Side-chain recognition between a nanobody and a Sphingomonadales carrier domain

Target, a carrier domain-containing protein from Sphingomonadales: MTREDVYAKLEPIFRELFDQYNGPITDELTANDVEQWDSLGHVQLVVALEQECGVRCAPQEVTGLPDLGALVDLFAAKTQA

Starting nanobody, the binder: QVQLQESGGGLVQAGGSLRLSCAASGSISSFARMGWYRQAPGKEREFVAAISRGGRTHYADSVKGRFTISRDNAKNTVYLQMNSLKPEDTAVYYCAVDGGLAIKHDYWGQGTQVTVSS

Predicted complex (target, then binder):
Amino acid sequence: MTREDVYAKLEPIFRELFDQYNGPITDELTANDVEQWDSLGHVQLVVALEQECGVRCAPQEVTGLPDLGALVDLFAAKTQA
Amino acid sequence: QVQLQESGGGLVQAGGSLRLSCAASGSISSFARMGWYRQAPGKEREFVAAISRGGRTHYADSVKGRFTISRDNAKNTVYLQMNSLKPEDTAVYYCAVDGGLAIKHDYWGQGTQVTVSS
């Protein structure tokens, strides 16, 4: 999947989970920007994206990522294996 | 832990320039967003400027056109070039770094004093 393909899968998940967030979904986004994005919401976002993309990420691959763009890059890379 | 060290503050005449630097260090390999905030005596801390990991910038209206934020990702350092300084720019300037994708707090420096005399 390309980055664009990953964003296409991510957007409906993100809007459903964080339904009070009305801003753009961009590479720079972090939990600081989205009130509903707490530790539970983060796990739910990652798990739902894994299911939609048909991949699994190790916890250490996700821990320490700087922003949403880095998460999208991880999934794009994983889907090309 | 993340440590932030600001430098470059001082006393300057109105119309002058200063360049602030903030170096981030610690166990985090990269930082999402870095920025500058300021607090004048008796006022609340206010946003000044921010720069994303990818280089997109955002400025408060009060500094737009006079201040320029930049970053060096290899050094985890953010800079604030302050031109055309005014007495109302007098404040303690704080560096801030977003904690990353899933972390709902920023890391803050100790602050550096900027004083602009008329």
């Amino acid at each position: 999947m390309t980055r664009e393909d990953v964003y296409a899968k991510l957007e409906p998940i993100f809007r459903e989970l964080f339904d009070q967030y009305n801003g753009p979904i961009t590479d720079e986004l972090t939990a600081n920007d989205v009130e509903q994005w707490d530790s539970l919401g983060h796990v739910q976002l990652v798990v739902a994206l894994e299911q939609e993309c048909g991949v699994r990420c190790a916890p250490q691959e996700v821990t320490g990522l700087p922003d949403l763009g880095a998460l999208v890059d991880l999934f794009a890379a994983k889907t090309q294996a | 832990q993340v440590q932030l060290q600001e430098s470059g503050g001082g006393l300057v005449q109105a119309g002058g320039s200063l360049r602030l630097s903030c170096a981030a260090s610690g166990s985090i390999s990269s930082f999402a967003r870095m920025g500058w905030y300021r607090q004048a005596p008796g006022k609340e801390r206010e946003f000044v400027a921010a720069i994303s990991r990818g280089g997109r910038t955002h400025y408060a209206d009060s500094v737009k056109g006079r201040f320029t934020i930049s970053r060096d990702n290899a050094k985890n350092t953010v800079y604030l070039q302050m031109n055309s300084l005014k007495p109302e720019d007098t404040a303690v300037y704080y560096c801030a770094v977003d904690g990353g994708l899933a972390i709902k707090h920023d890391y803050w420096g100790q602050g550096t004093q900027v004083t602009v005399s008329s």

The site spans target residues E28 to H42 and T63 to L71, mixing helix and loop. The binder's CDR3 sets L101 among target W37, H42, L65, L68 and L71, while its R33, R56 and R53 form salt bridges with target D33, E28 and D67, respectively. Numbering is sequential along each chain, without an antibody scheme.

All structures and binding effects here come from prediction, not from laboratory measurement. Each variant edits the incumbent, the best binder so far.

1. With S52T + D98P + H105Y in the binder, predicted binding is greatly worsened. The variant finds no reliable placement. In the incumbent, S52 rests against target E28, D98 hydrogen-bonds to target T30 and N32, and the backbone of H105 bonds to N32. Proline cannot reproduce the aspartate's side-chain bonds and restricts the loop, making it a plausible culprit.

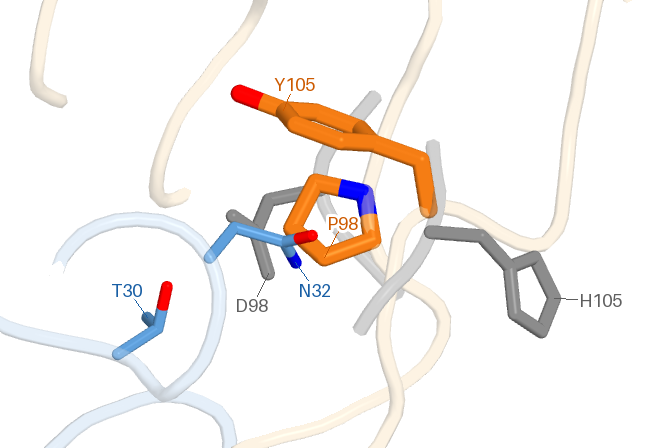
D98P and H105Y near target T30 and N32, with old side chains gray, new ones orange and target residues blue. Here and below, any dashes link polar atoms that lie close in one sampled model; the text goes by what most predictions agree on, which may be fewer bonds.

2. F31I + D106M sends predicted binding sharply upward. In CDR3, methionine packs against target N32, replacing the aspartate's hydrogen bond, while CDR1 position 31 still only grazes target P66. Target E28 trades binder S52 and R56 for hydrogen bonds with R33 and H58. Shedding a negative charge may suit this acidic site, though neither edit is tested alone. Both carry forward.

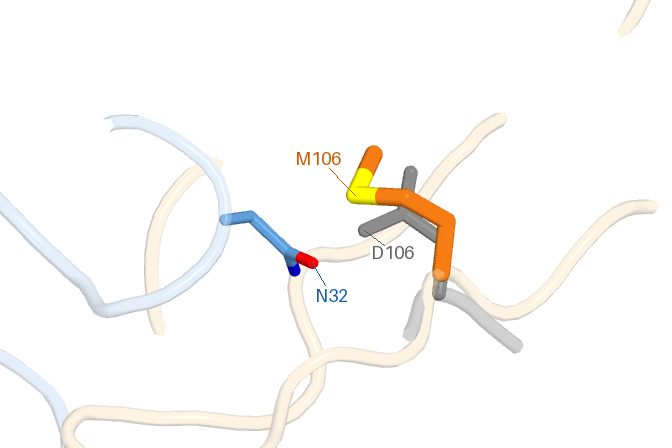
D106M beside target N32.

3. Carrying A32F + I103Q + K104E, the binder is expected to bind far less readily. Its position becomes uncertain. Binder I103 has little contact to lose, but K104 donates hydrogen bonds to the backbone of target A31, V34 and E35, which glutamate's side chain cannot do. Phenylalanine may also crowd target P66.

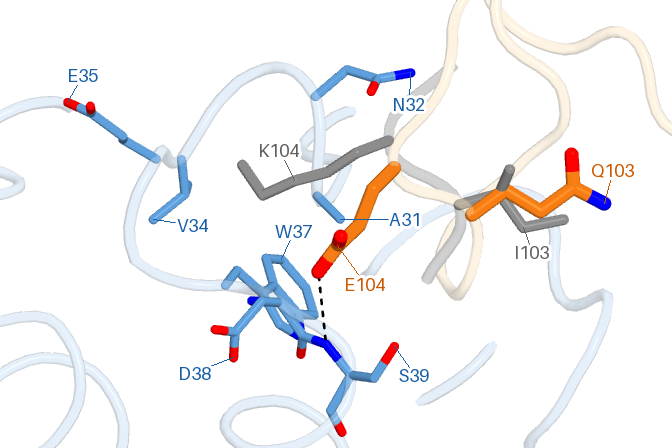
K104E and I103Q near target A31, V34, E35 and W37.

4. For A32G + R33K, the predicted verdict is worse binding. Glycine gives up most of the alanine's contact with target P66. Lysine keeps the salt bridge to target D33 but loses the bond to the E28 backbone, and binder D98 now lies near the like-charged D33. These changes may all contribute.

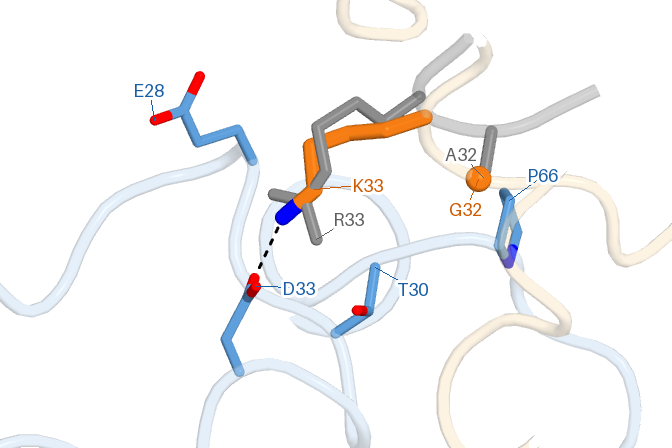
R33K and A32G near target E28, D33 and P66.

5. Under G100D + A102V, modelled binding heads steeply downward. No dependable complex emerges. In the incumbent's CDR3, G100 skims target T30, A31, L65 and P66, and A102 rests on target H42. Larger side chains may not fit here, and aspartate brings negative charge to an acidic surface.

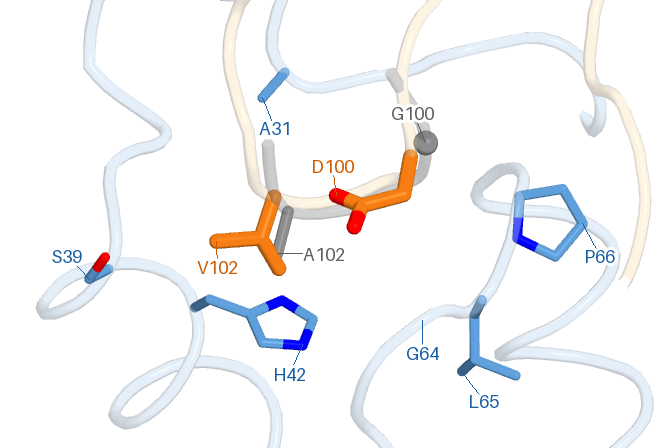
G100D and A102V near target A31, H42, L65 and P66.

6. Given A32S + L101S, the binder is predicted to engage the target much less readily. The docking is unresolved. Serine is small and polar, so it probably leaves the largely hydrophobic pocket around binder L101 unfilled. It also offers target P66 a more polar neighbour than binder A32.

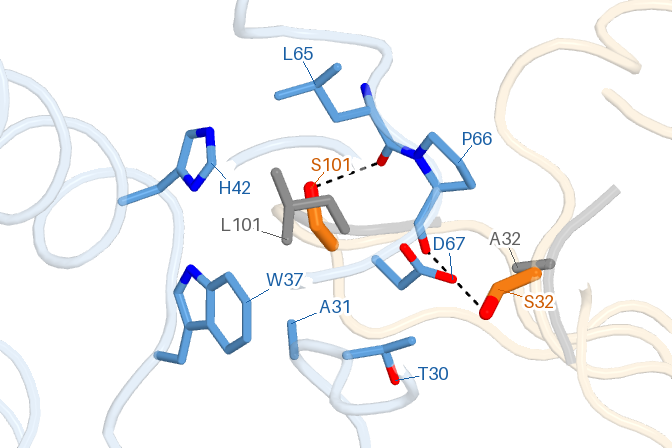
L101S and A32S near target W37, H42, L65 and P66.

7. With S52V + R53M + D98L + G100E, computed binding is much worsened. The binder has no settled orientation. Methionine cannot keep the salt bridge to target D67, nor leucine the side-chain bonds to target T30 and N32. Glutamate also adds bulk and charge just before binder L101, so several causes are possible.

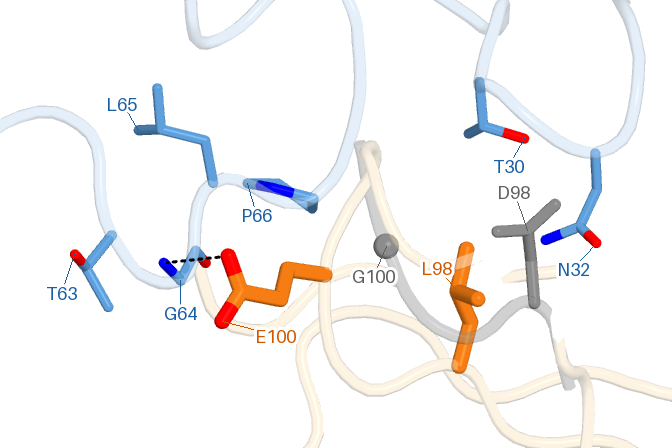
D98L and G100E near target T30, N32, L65 and P66.

8. L101F + I103V moves predicted binding in no clear direction. Phenylalanine occupies the same pocket and also packs against target T30 and P66, but of the leucine's backbone bonds it keeps only that to target A31. Valine remains peripheral. Extra packing may offset the lost bonds, and the incumbent stays.

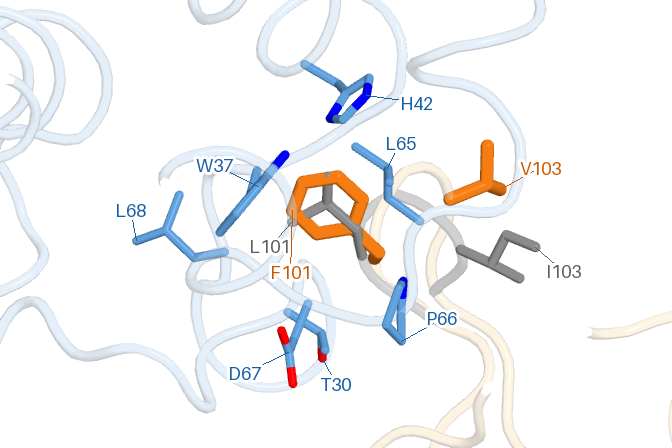
L101F and I103V, with target T30, W37, H42 and L65.

9. Bearing A32F + G99N + L101V + M106L, the binder is expected to bind far less readily. Its modelled placement is unreliable. Valine is hydrophobic but shorter than leucine, and may not reach target L68 and L71. Added bulk beside target P66 and the two edits near target N32 could also matter.

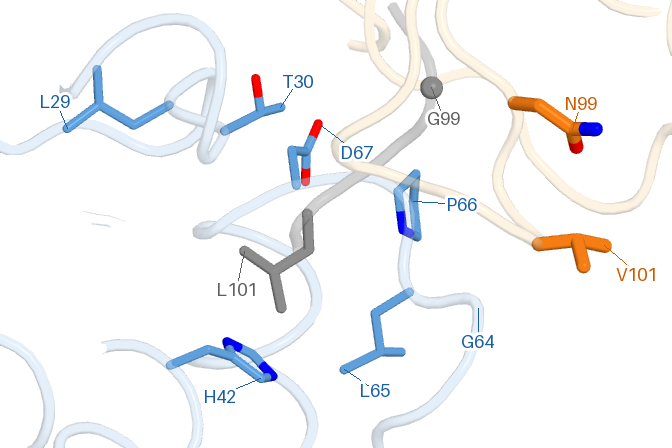
L101V and G99N near target T30, H42 and P66, with the variant laid onto the incumbent's pose.

10. For S52A + T57A + D98E + H105Y, the predicted verdict is improved binding. Alanine at 52 packs against target E28, while position 57 makes no lasting contact. Glutamate preserves the bonds to target T30 and N32 despite lying near D33, and tyrosine keeps the backbone bond to N32. Binder R33 gains a salt bridge to E28, and binder S30 meets target G64, although M106 leaves N32. The gain cannot be assigned to one edit, and all four carry forward.

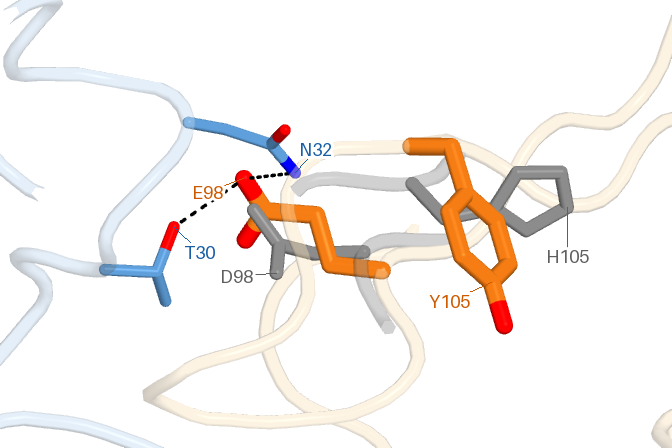
D98E and H105Y near target T30 and N32.

11. S30W + R33K + I103Y drives computed binding far downward. The complex is poorly defined. In the incumbent, S30 touches target G64, R33 links target E28, T30 and D33, and the backbone of I103 bonds to target N32. The large rings may be hard to accommodate, and lysine offers fewer hydrogen-bond donors than arginine.

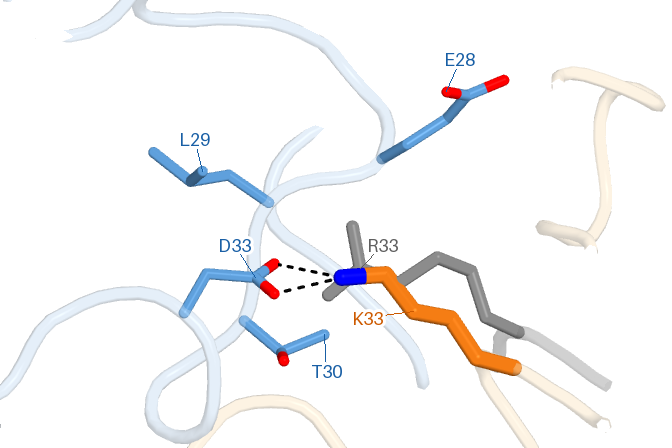
R33K near target E28, T30 and D33.

12. With R33M + R53H + L101E + Y105T, the binder is predicted to bind much less readily. No arrangement on the target is convincing. The edits remove the arginines that pair with target E28, D33 and D67, and offer a carboxylate to the hydrophobic pocket. Either change could be costly.

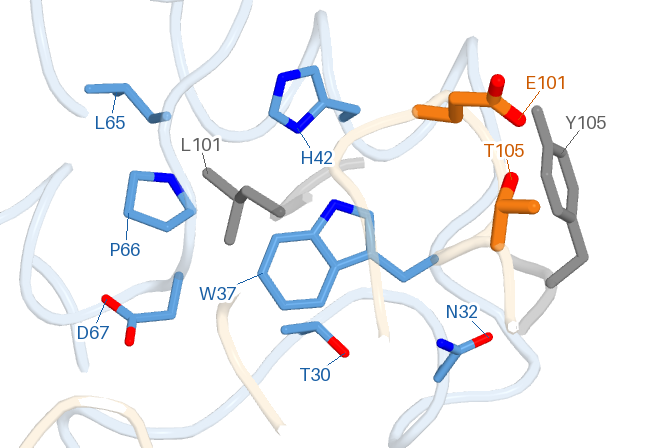
L101E and Y105T near target N32, W37 and H42, with the variant laid onto the incumbent's pose.

13. For H58R + E98Q + A102Y + I103W, the modelled verdict is greatly worsened binding. Where the binder sits is unclear. Arginine and glutamine could in principle still hydrogen-bond to target E28 and T30, respectively. Suspicion therefore falls on the bulky CDR3 rings, particularly the tyrosine replacing a small alanine against target H42.

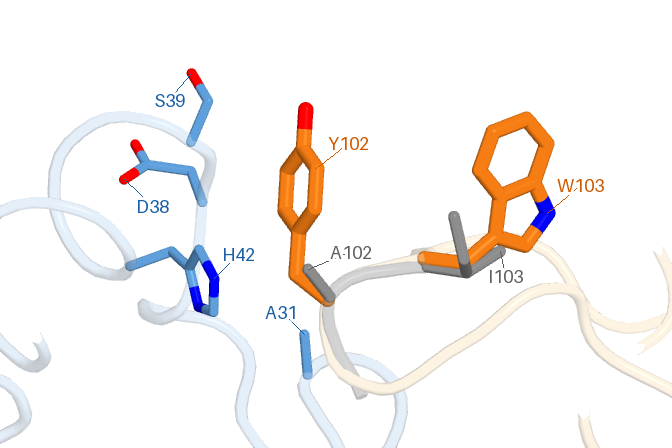
A102Y and I103W near target A31, D38, S39 and H42.

14. Under R53K + L101Y, predicted binding turns sharply downward. Tyrosine keeps the backbone bonds and adds hydrogen bonds to target H42 and the V62 backbone, but loses contact with L68. Lysine still touches target P66 without bridging to D67, and target E28 loses its salt bridge to binder R33 and its bond to H58. These losses, or the cost of burying a hydroxyl, may outweigh the new bonds.

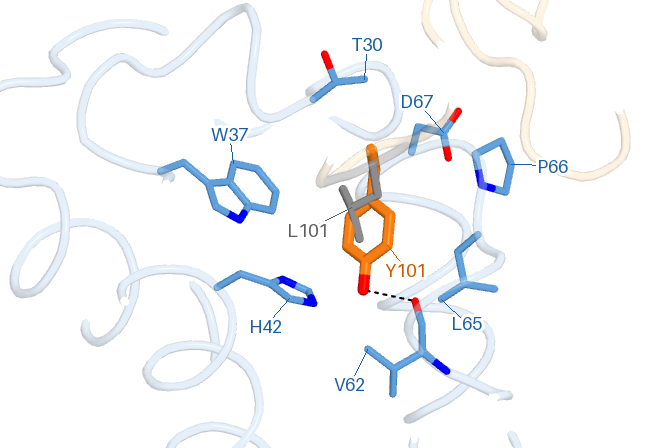
L101Y among target W37, H42, V62 and L65.

15. Carrying I28T + S30R + R33K, the binder is expected to bind more readily. Threonine makes no stable contact, and arginine packs against target G64 as serine did. Lysine holds target D33 and the E28 backbone but gives up the E28 salt bridge and T30 bond. Binder I103 pairs backbone to backbone with target N32, which loses its bond to E98, and binder K104 regains packing on target W37. Added positive charge may help, but R33K also appears in weaker variants and earns no separate credit. All three carry forward.

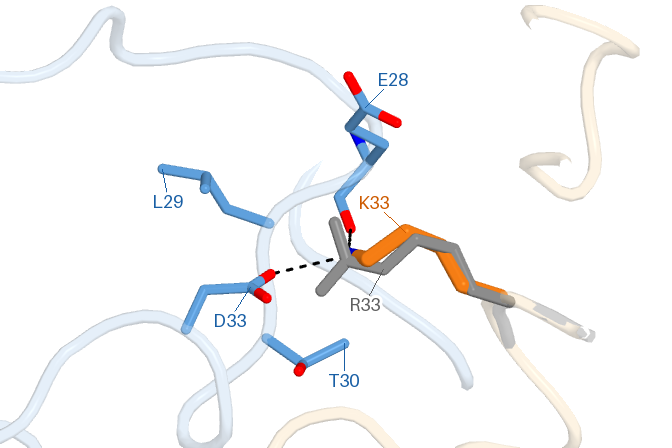
R33K near target E28, T30 and D33.

16. With R30S + R56H + G100A + Y105F, predicted binding is greatly worsened. The variant cannot be placed with assurance. It removes arginines facing target G64 and E28, while binder Y105 has only slight contact to lose. Even a methyl at position 100 may crowd the loop, consistent with the earlier variants that replace this glycine.

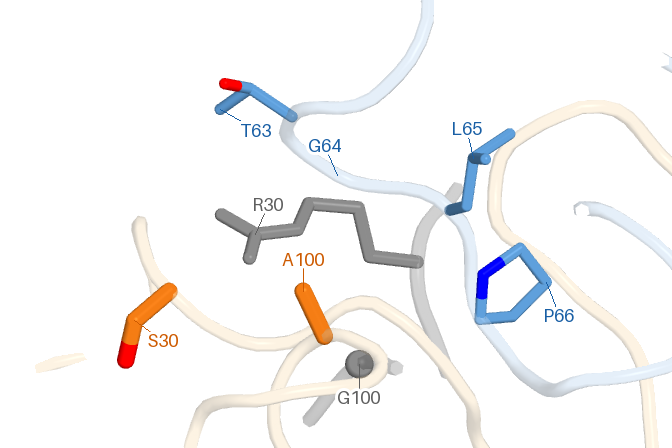
G100A and R30S near target G64, L65 and P66.

The best design is variant 15, with a confidently modelled interface and predicted binding far better than at the start. It carries I28T + S30R + F31I + R33K + S52A + T57A + D98E + H105Y + D106M.

Final binder: QVQLQESGGGLVQAGGSLRLSCAASGSTSRIAKMGWYRQAPGKEREFVAAIARGGRAHYADSVKGRFTISRDNAKNTVYLQMNSLKPEDTAVYYCAVEGGLAIKYMYWGQGTQVTVSS

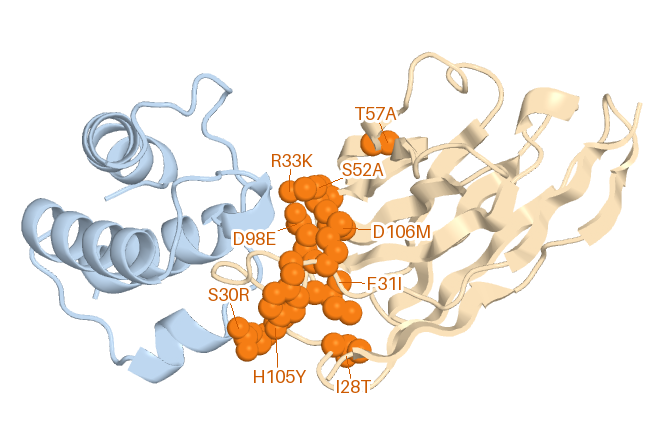
The final complex, with the target pale blue, the binder pale orange and side chains that differ from the start as orange spheres.

The predictions favor a hydrophobic side chain at binder position 101, filling the pocket of target W37, H42, L65, L68 and L71. Leucine serves, and phenylalanine appears tolerated. Small residues suit the close approaches: binder G100, A102 against target H42, and A32 against target P66.

Around this core, they favor positive charges and hydrogen-bond donors. Binder lysine or arginine at 33 meets target D33, R53 meets D67, R56 and H58 meet E28, and K104 reaches the target backbone between A31 and W37. A carboxylate at binder 98 bonds to target T30.

The predictions disfavor short, polar or charged residues at binder 101, added bulk at 32, 100 or 102, and acids at 100 or 104. Because every variant combines edits, these preferences for individual positions remain inferences.